# Residue Replacements in a Minibinder Against an MliC Family Protein

The target is an MliC family protein from unclassified Devosia.

Target sequence: MSPNRYHAVAVSLFLTLSTPGAHALSATITLNLGIEGTGTAEQRAVQYACDKGEPFEVTYVNAAPNYLALLPIDGKQLLMREVISASGAKYVADVWVWWTKGSDAQLYDLRDGPDAAPIDACYEVTDAP

Starting binder sequence: SFSELEFALSALQKGDKLIVKVSDNSIEVIFPFAGGMSITVELTFDNKDDLEKAKAEILSVKKEKGVDLDMTENSQ

A model of the two together, with the target as the first chain:
Amino acid sequence: MSPNRYHAVAVSLFLTLSTPGAHALSATITLNLGIEGTGTAEQRAVQYACDKGEPFEVTYVNAAPNYLALLPIDGKQLLMREVISASGAKYVADVWVWWTKGSDAQLYDLRDGPDAAPIDACYEVTDAP
Amino acid sequence: SFSELEFALSALQKGDKLIVKVSDNSIEVIFPFAGGMSITVELTFDNKDDLEKAKAEILSVKKEKGVDLDMTENSQ
Repeated sequence: MSPNRYHAVAVSLFLTLSTPGAHALSATITLNLGIEGTGTAEQRAVQYACDKGEPFEVTYVNAAPNYLALLPIDGKQLLMREVISASGAKYVADVWVWWTKGSDAQLYDLRDGPDAAPIDACYEVTDAP
Repeated sequence: SFSELEFALSALQKGDKLIVKVSDNSIEVIFPFAGGMSITVELTFDNKDDLEKAKAEILSVKKEKGVDLDMTENSQ
């Protein structure tokens, strides 16, 4: 049953109904690219290795005038939108900021305050097998 | 919470428009972008309590993110 000798099934039992999407019978998501732009979008997947966290993939979607990044944070995919920045490309969703400059990127949590250091620094992996 | 809804809502910024259509057992959330692009999330429910919780969560986004929320309800 459990990987340890004792299990507190009543204490640590995770209710399966608390998983993401468990409260709806079904959920679907659709990205509609618009009439004038009909299916025209450039998509680029970039692998990152990070100082602290595990490696992950970011998908960038360039469908002018919209510039998006799909980023996995805490086991969830987030849809991030580029905002105006002085340098590089700055993507924002909720409290998260993903700020790219060339092949480097930094992840910020805005709850840490405006002067806080990034929570991770990541680097594009250019040598994919 | 609802992962598909959270995904779409995570991209919202102040002043964005959010169109919400509520039916007896479903909610359709439409997030229009510039250039005619949009994201649509369709949720279906087997009970009213979960639908009302989802509706309340969506309504709270108006306050939290300062979005322009247009909600219509259609009963059958």

Everything said here about structure and binding was computed, and none of it has been measured.

1. Step one made three replacements in the starting design, the best design so far: A11->V in helix 1, D16->F in the loop after it, and A34->S in strand 2. The triple variant was far inferior by the score, so the starting design stayed in place. In that design, the binder's A11 lay against the target's L79 and R81, D16 formed a salt bridge with R81, and A34 held N66 through its backbone. The variant had no reliable modelled pose, so its new contacts are unknown. Phenylalanine carries no charge and cannot replace the salt bridge, which may be part of the loss, but the three changes were not separated.

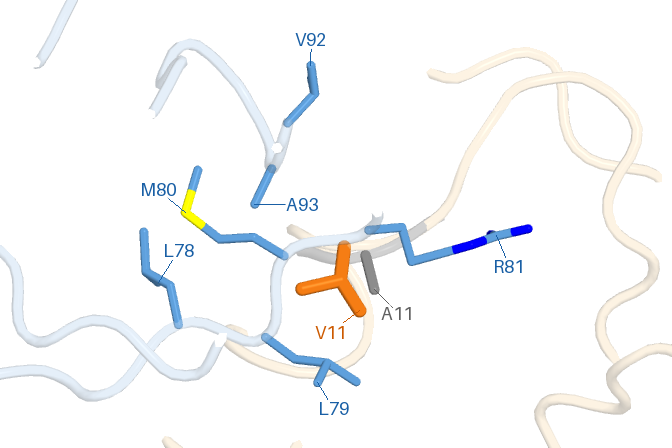
Close-up of A11->V, with the old side chain gray, the new one orange and target residues L78, L79, M80, R81, V92 and A93 blue; the variant is laid onto the earlier design's pose. Only one of the repeated predictions is pictured each time, with dashes for its possible hydrogen bonds; the text follows the consensus of the predictions, so the two can differ.

2. Step two paired D16->S with D50->E, the latter in helix 2. The pair was predicted to bind worse, and neither replacement was kept. D16 had its salt bridge with the target's R81, while D50 only grazed H23. Again the model gave no pose to trust. Serine is uncharged, so losing the attraction to R81 is a likely reason, though this step alone could not rule out D50->E.

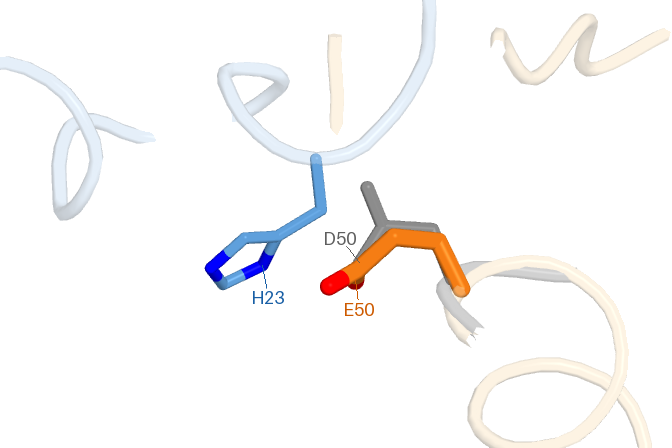
Close-up of D50->E near target residue H23, with the variant laid onto the earlier design's pose.

3. Step three was a single replacement, Q13->L, in the loop that follows helix 1. It was inferior by the score, and Q13 stayed. That glutamine had rested against the target's R81; where the leucine would sit could not be modelled reliably. A plausible reason is polarity: glutamine suits a charged arginine better than a greasy leucine does.

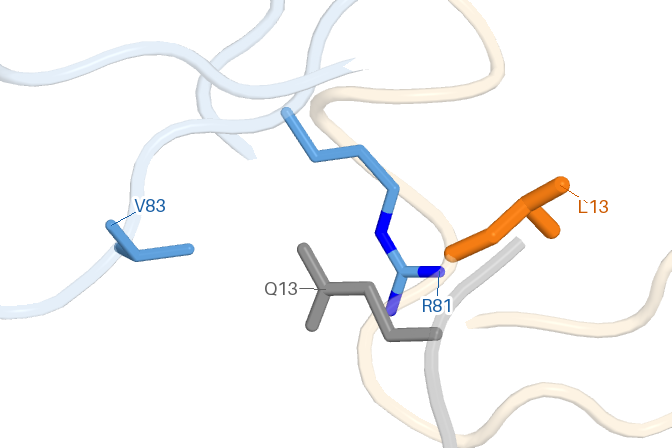
Close-up of Q13->L with target residues R81 and V83, the variant laid onto the earlier design's pose.

4. Step four took D50->E by itself. By the score it was level with the best design so far, and it was not carried forward. The longer glutamate settled against the target's H23, which the aspartate had only grazed, and the binder's M37 picked up a contact with L68. Both side chains are acidic, which may be why so little changed. The result also points back to D16->S as the likelier cause of the loss in step two.

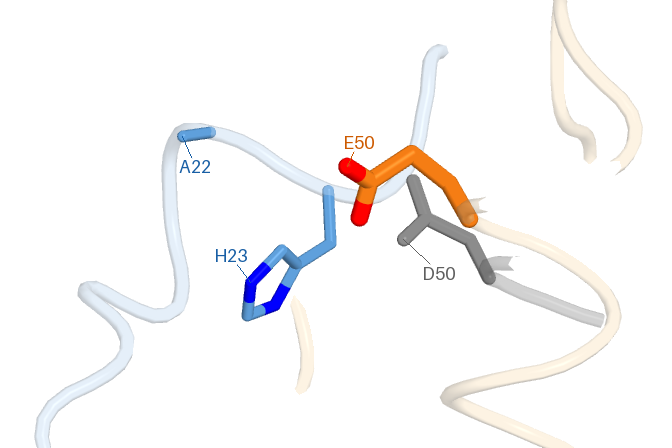
Close-up of D50->E with target residues A22 and H23.

5. Step five was S38->A, in strand 3. It was predicted to bind about as well as the best design so far, and S38 was retained. The serine had bonded to the target's N32 twice over, through its backbone and through its side chain. Alanine kept the backbone pairing and lost the other bond. The side-chain bond therefore seems to have added little here.

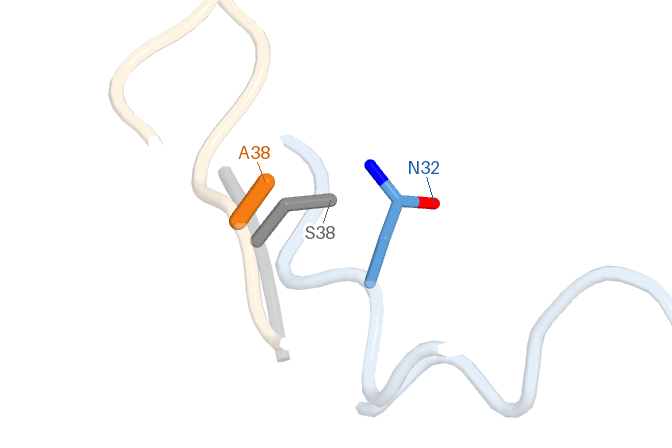
Close-up of S38->A with target residue N32.

6. Step six joined F33->L in strand 2 with E42->H in strand 3. The pair was superior by the score, and both replacements were carried forward. F33 had touched the target's N66 and R81; L33 kept N66 and gave up R81. H42 held the same backbone pairing with T28 that E42 had. Some contacts from A11, M37 and I39 also shifted. Nothing in these contacts clearly explains the gain, and it cannot be assigned to either replacement.

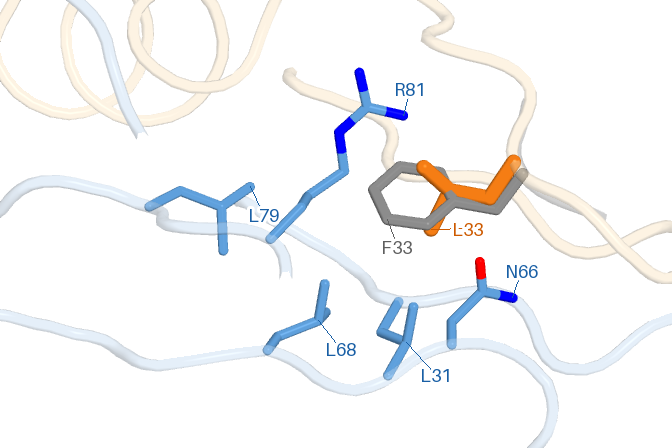
Close-up of F33->L with target residues L31, N66, L68, L79 and R81.

7. Step seven made three replacements: E4->P at the start of helix 1, M37->Q in strand 3, and Q76->N at the chain's end. Together they were predicted to bind better, and all three were carried forward. P4 kept E4's contact with the target's A27 and added I29. Q37 still lay against L33, and its side chain now hydrogen-bonded to N66 and to the backbone of L33, A63 and A64. Residue 76 had no steady contact before or after. The polar glutamine's new bonds may have helped, but the step does not single out any one change.

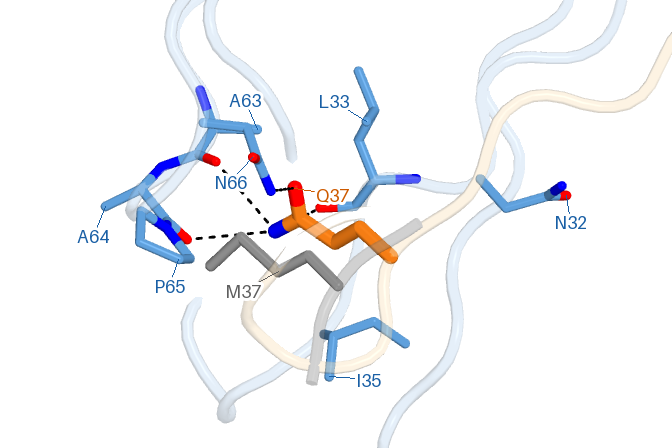
Close-up of M37->Q with target residues N32, L33, I35, A63, A64, P65 and N66.

8. Step eight was A8->L, in helix 1. The variant was superior by the score, and L8 was carried forward. Neither the alanine nor the leucine held a steady contact with the target. Elsewhere, the side chain of the binder's T44 gained a hydrogen bond to the backbone of S26. The contacts do not explain why the larger side chain helped.

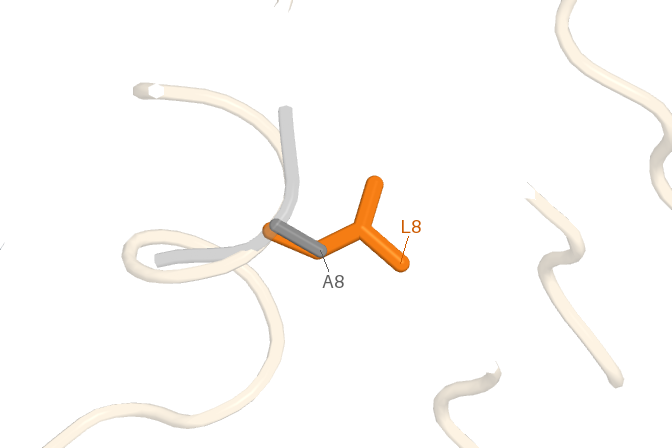
Close-up of A8->L, where no target residue is close enough to be drawn.

9. Step nine was F7->H, also in helix 1. It was far inferior by the score, and F7 stayed. The phenylalanine had lain among the target's I29, L70, Q77, L78 and L79. The histidine touched only Q77 and L78, adding a side-chain hydrogen bond to the backbone of Q77. Its smaller, more polar ring probably suited these largely greasy surroundings poorly, and the new bond did not make up for that.

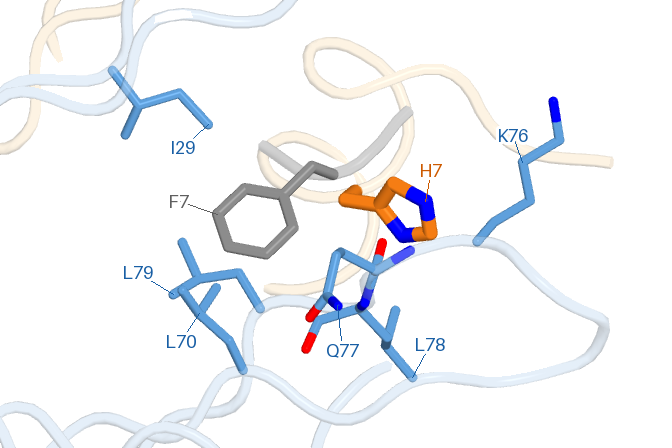
Close-up of F7->H with target residues I29, L70, K76, Q77, L78 and L79.

10. Step ten was E6->D, one position earlier in the helix. The two versions were predicted to bind about equally well, and E6 was kept. Both side chains came only marginally close to the target's K76. Since aspartate keeps the negative charge, the small effect of shortening the side chain is unsurprising.

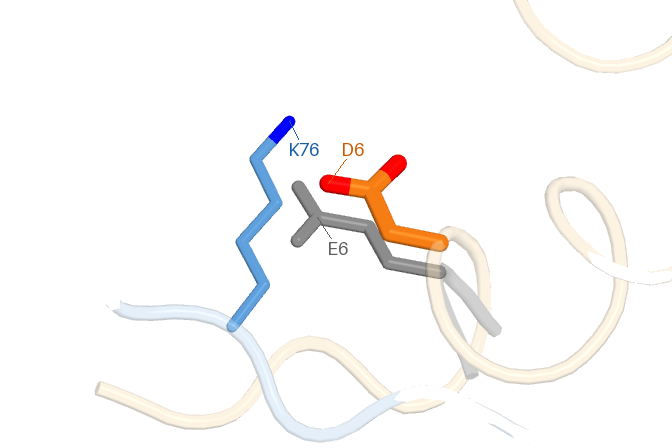
Close-up of E6->D with target residue K76.

11. Step eleven was L33->Q, at the strand 2 position changed in step six. It was far inferior by the score, so L33 remained. The leucine had rested against the target's N66; the glutamine's placement could not be modelled with confidence. The likeliest reason is that this position needs a greasy side chain, and glutamine is polar.

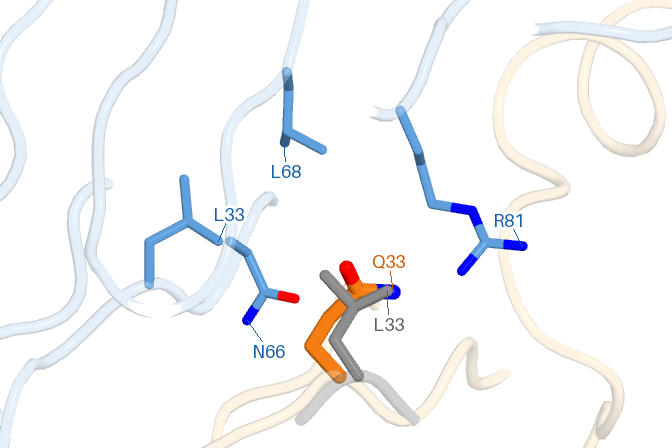
Close-up of L33->Q with target residues L33, N66, L68 and R81, the variant laid onto the earlier design's pose.

12. Step twelve was N76->Q, which restored the original residue at the chain's end. By the score there was essentially no difference, and N76 was kept. Neither side chain had a steady contact with the target, which fits the lack of effect.

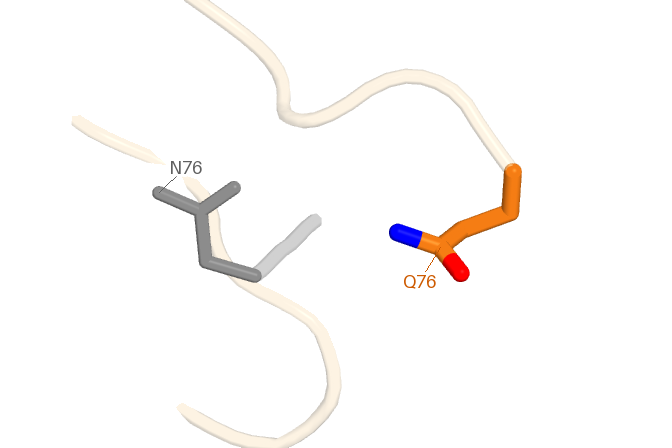
Close-up of N76->Q, where no target residue is close enough to be drawn; the old binder is laid onto the new pose.

13. Step thirteen combined I39->Y and T40->L in strand 3 with K65->H in helix 2. The trio was predicted to bind far worse, and none was kept. Y39 held on to the target's L31 and L79 but lost I29. L40 kept the backbone pairing with T30 but lost the side-chain hydrogen bond to N32, which leucine cannot make. H65 no longer formed K65's salt bridge with D94. Any of these losses could have contributed, and the step does not rank them.

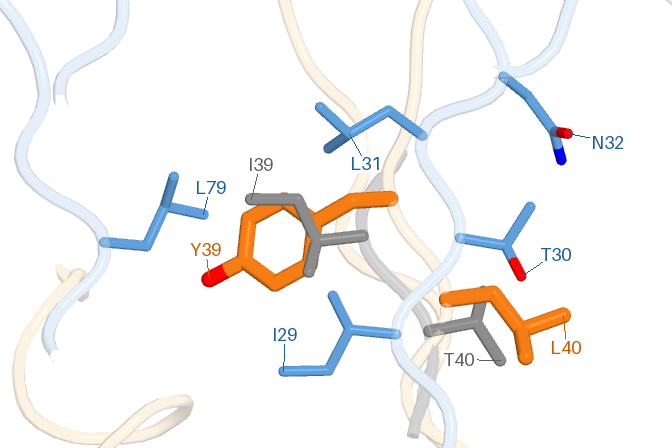
Close-up of I39->Y and T40->L with target residues I29, T30, L31, N32 and L79.

14. Step fourteen was Q37->M, which put back the starting residue at that position. It was level by the score, and Q37 stayed. The methionine gave up the glutamine's hydrogen bonds to N66 and to the backbone of A63 and A64, and lay against the target's L33 and A63 instead. Greasy contact may have offset the lost bonds. In this later design, at least, position 37 accepted either residue.

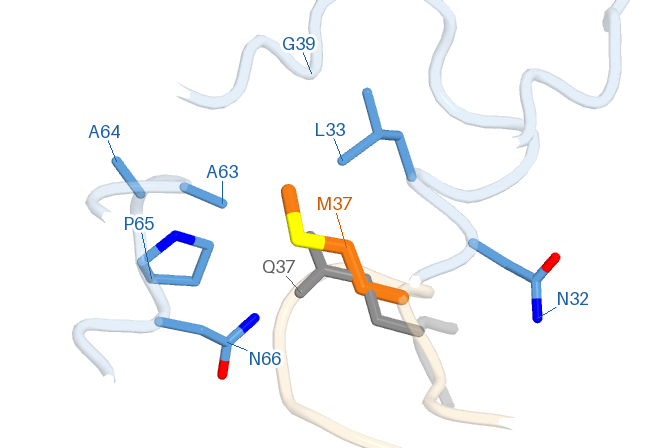
Close-up of Q37->M with target residues N32, L33, G39, A63, A64, P65 and N66.

15. Step fifteen paired F2->L, near the start of the chain, with L43->T in strand 3. The pair was inferior by the score, and neither was carried forward. F2 had touched the target's I29 and Q77, whereas L2 moved to A22. L43 had lain against A24 and A27, and T43 only skimmed that area. Less greasy contact is a reasonable explanation, but the two effects remain tangled.

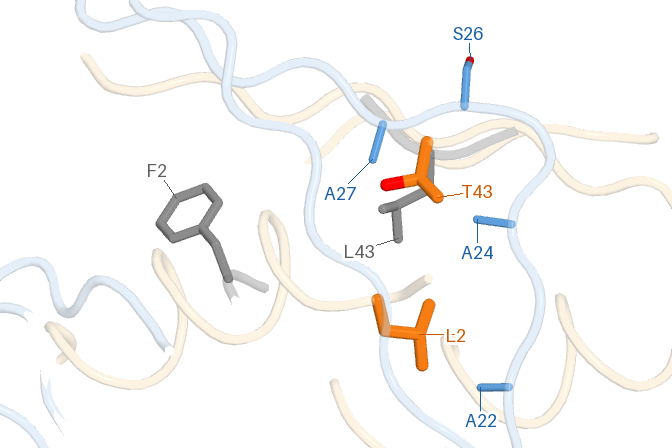
Close-up of F2->L and L43->T with target residues A22, A24, S26 and A27, the old binder laid onto the new pose.

16. Step sixteen was F7->Y, a second replacement at that helix 1 position. It was predicted to bind worse, and F7 stayed. The tyrosine kept the target's I29, Q77 and L79, gained L15, and lost L70 and L78. Tyrosine is aromatic too, so the added polar hydroxyl is the probable problem, in line with the histidine result.

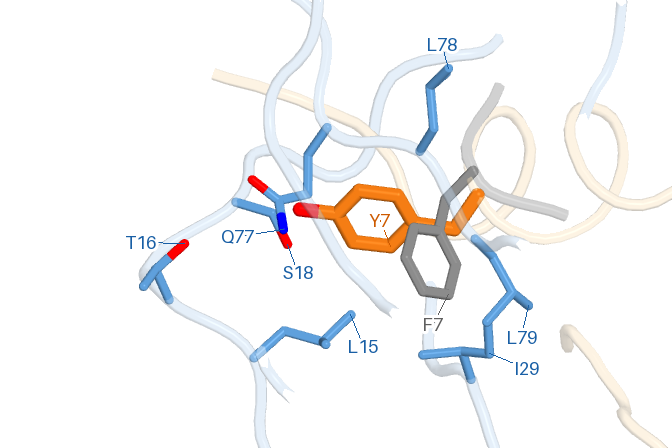
Close-up of F7->Y with target residues L15, T16, S18, I29, Q77, L78 and L79.

17. Step seventeen was A11->G, in helix 1. The variant was superior by the score, and G11 was carried forward. Without a side chain, the glycine lost A11's contact with the target's L79 but kept the backbone hydrogen bond to R81. Nearby, the binder's F31 now lay against L79 and S10 against L78, while S10 lost its backbone pairing with D94. Removing bulk may have allowed the neighbors to settle closer.

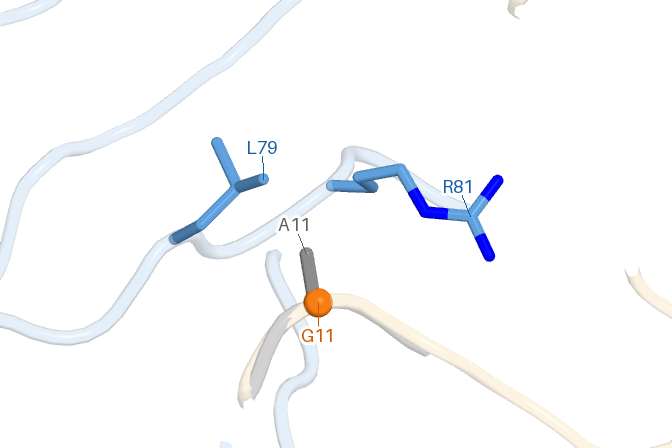
Close-up of A11->G with target residues L79 and R81.

The design from step seventeen was the overall best, and by the score it was far superior to the start. It carries E4->P, A8->L, A11->G, F33->L, M37->Q, E42->H and Q76->N.

Final binder sequence: SFSPLEFLLSGLQKGDKLIVKVSDNSIEVIFPLAGGQSITVHLTFDNKDDLEKAKAEILSVKKEKGVDLDMTENSN

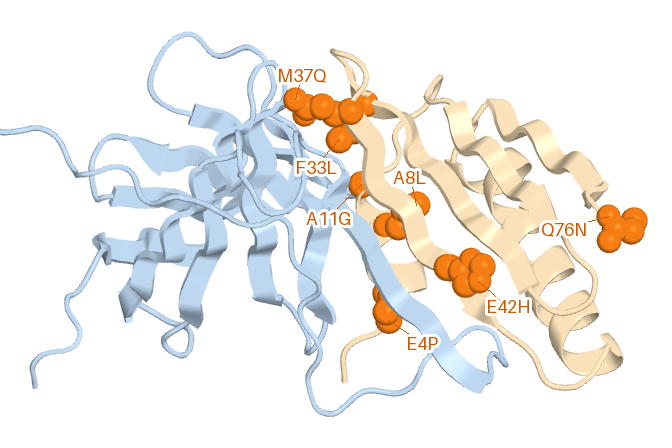
The whole final complex, with the target pale blue, the binder pale orange, and side chains that differ from the start shown as orange spheres.

So what does this target want from a binder? The predictions favor a phenylalanine at position 7, set among I29, L70, Q77, L78 and L79; both more polar rings tried there scored worse. Position 33, beside N66, calls for a greasy side chain: leucine served well and glutamine did not. Around R81, they favor an acid at position 16 and a polar glutamine at 13, though the case for the acid rests on combined replacements. Position 11 is best kept very small. Glycine beat alanine there, while valine was tried only in company.

Strand 3 pairs by backbone with the target's stretch from L25 to N32. Within it, I39, T40 and L43 look worth keeping, with some doubt, because they were changed only alongside other residues. The same caution covers F2 and K65. Other positions are forgiving: 37 took methionine or glutamine, 38 serine or alanine, 6 and 50 either acid, and 76 asparagine or glutamine. Above all, the predictions advise against putting polar groups into the greasy contacts at 7 and 33, or giving up the charge that faces R81.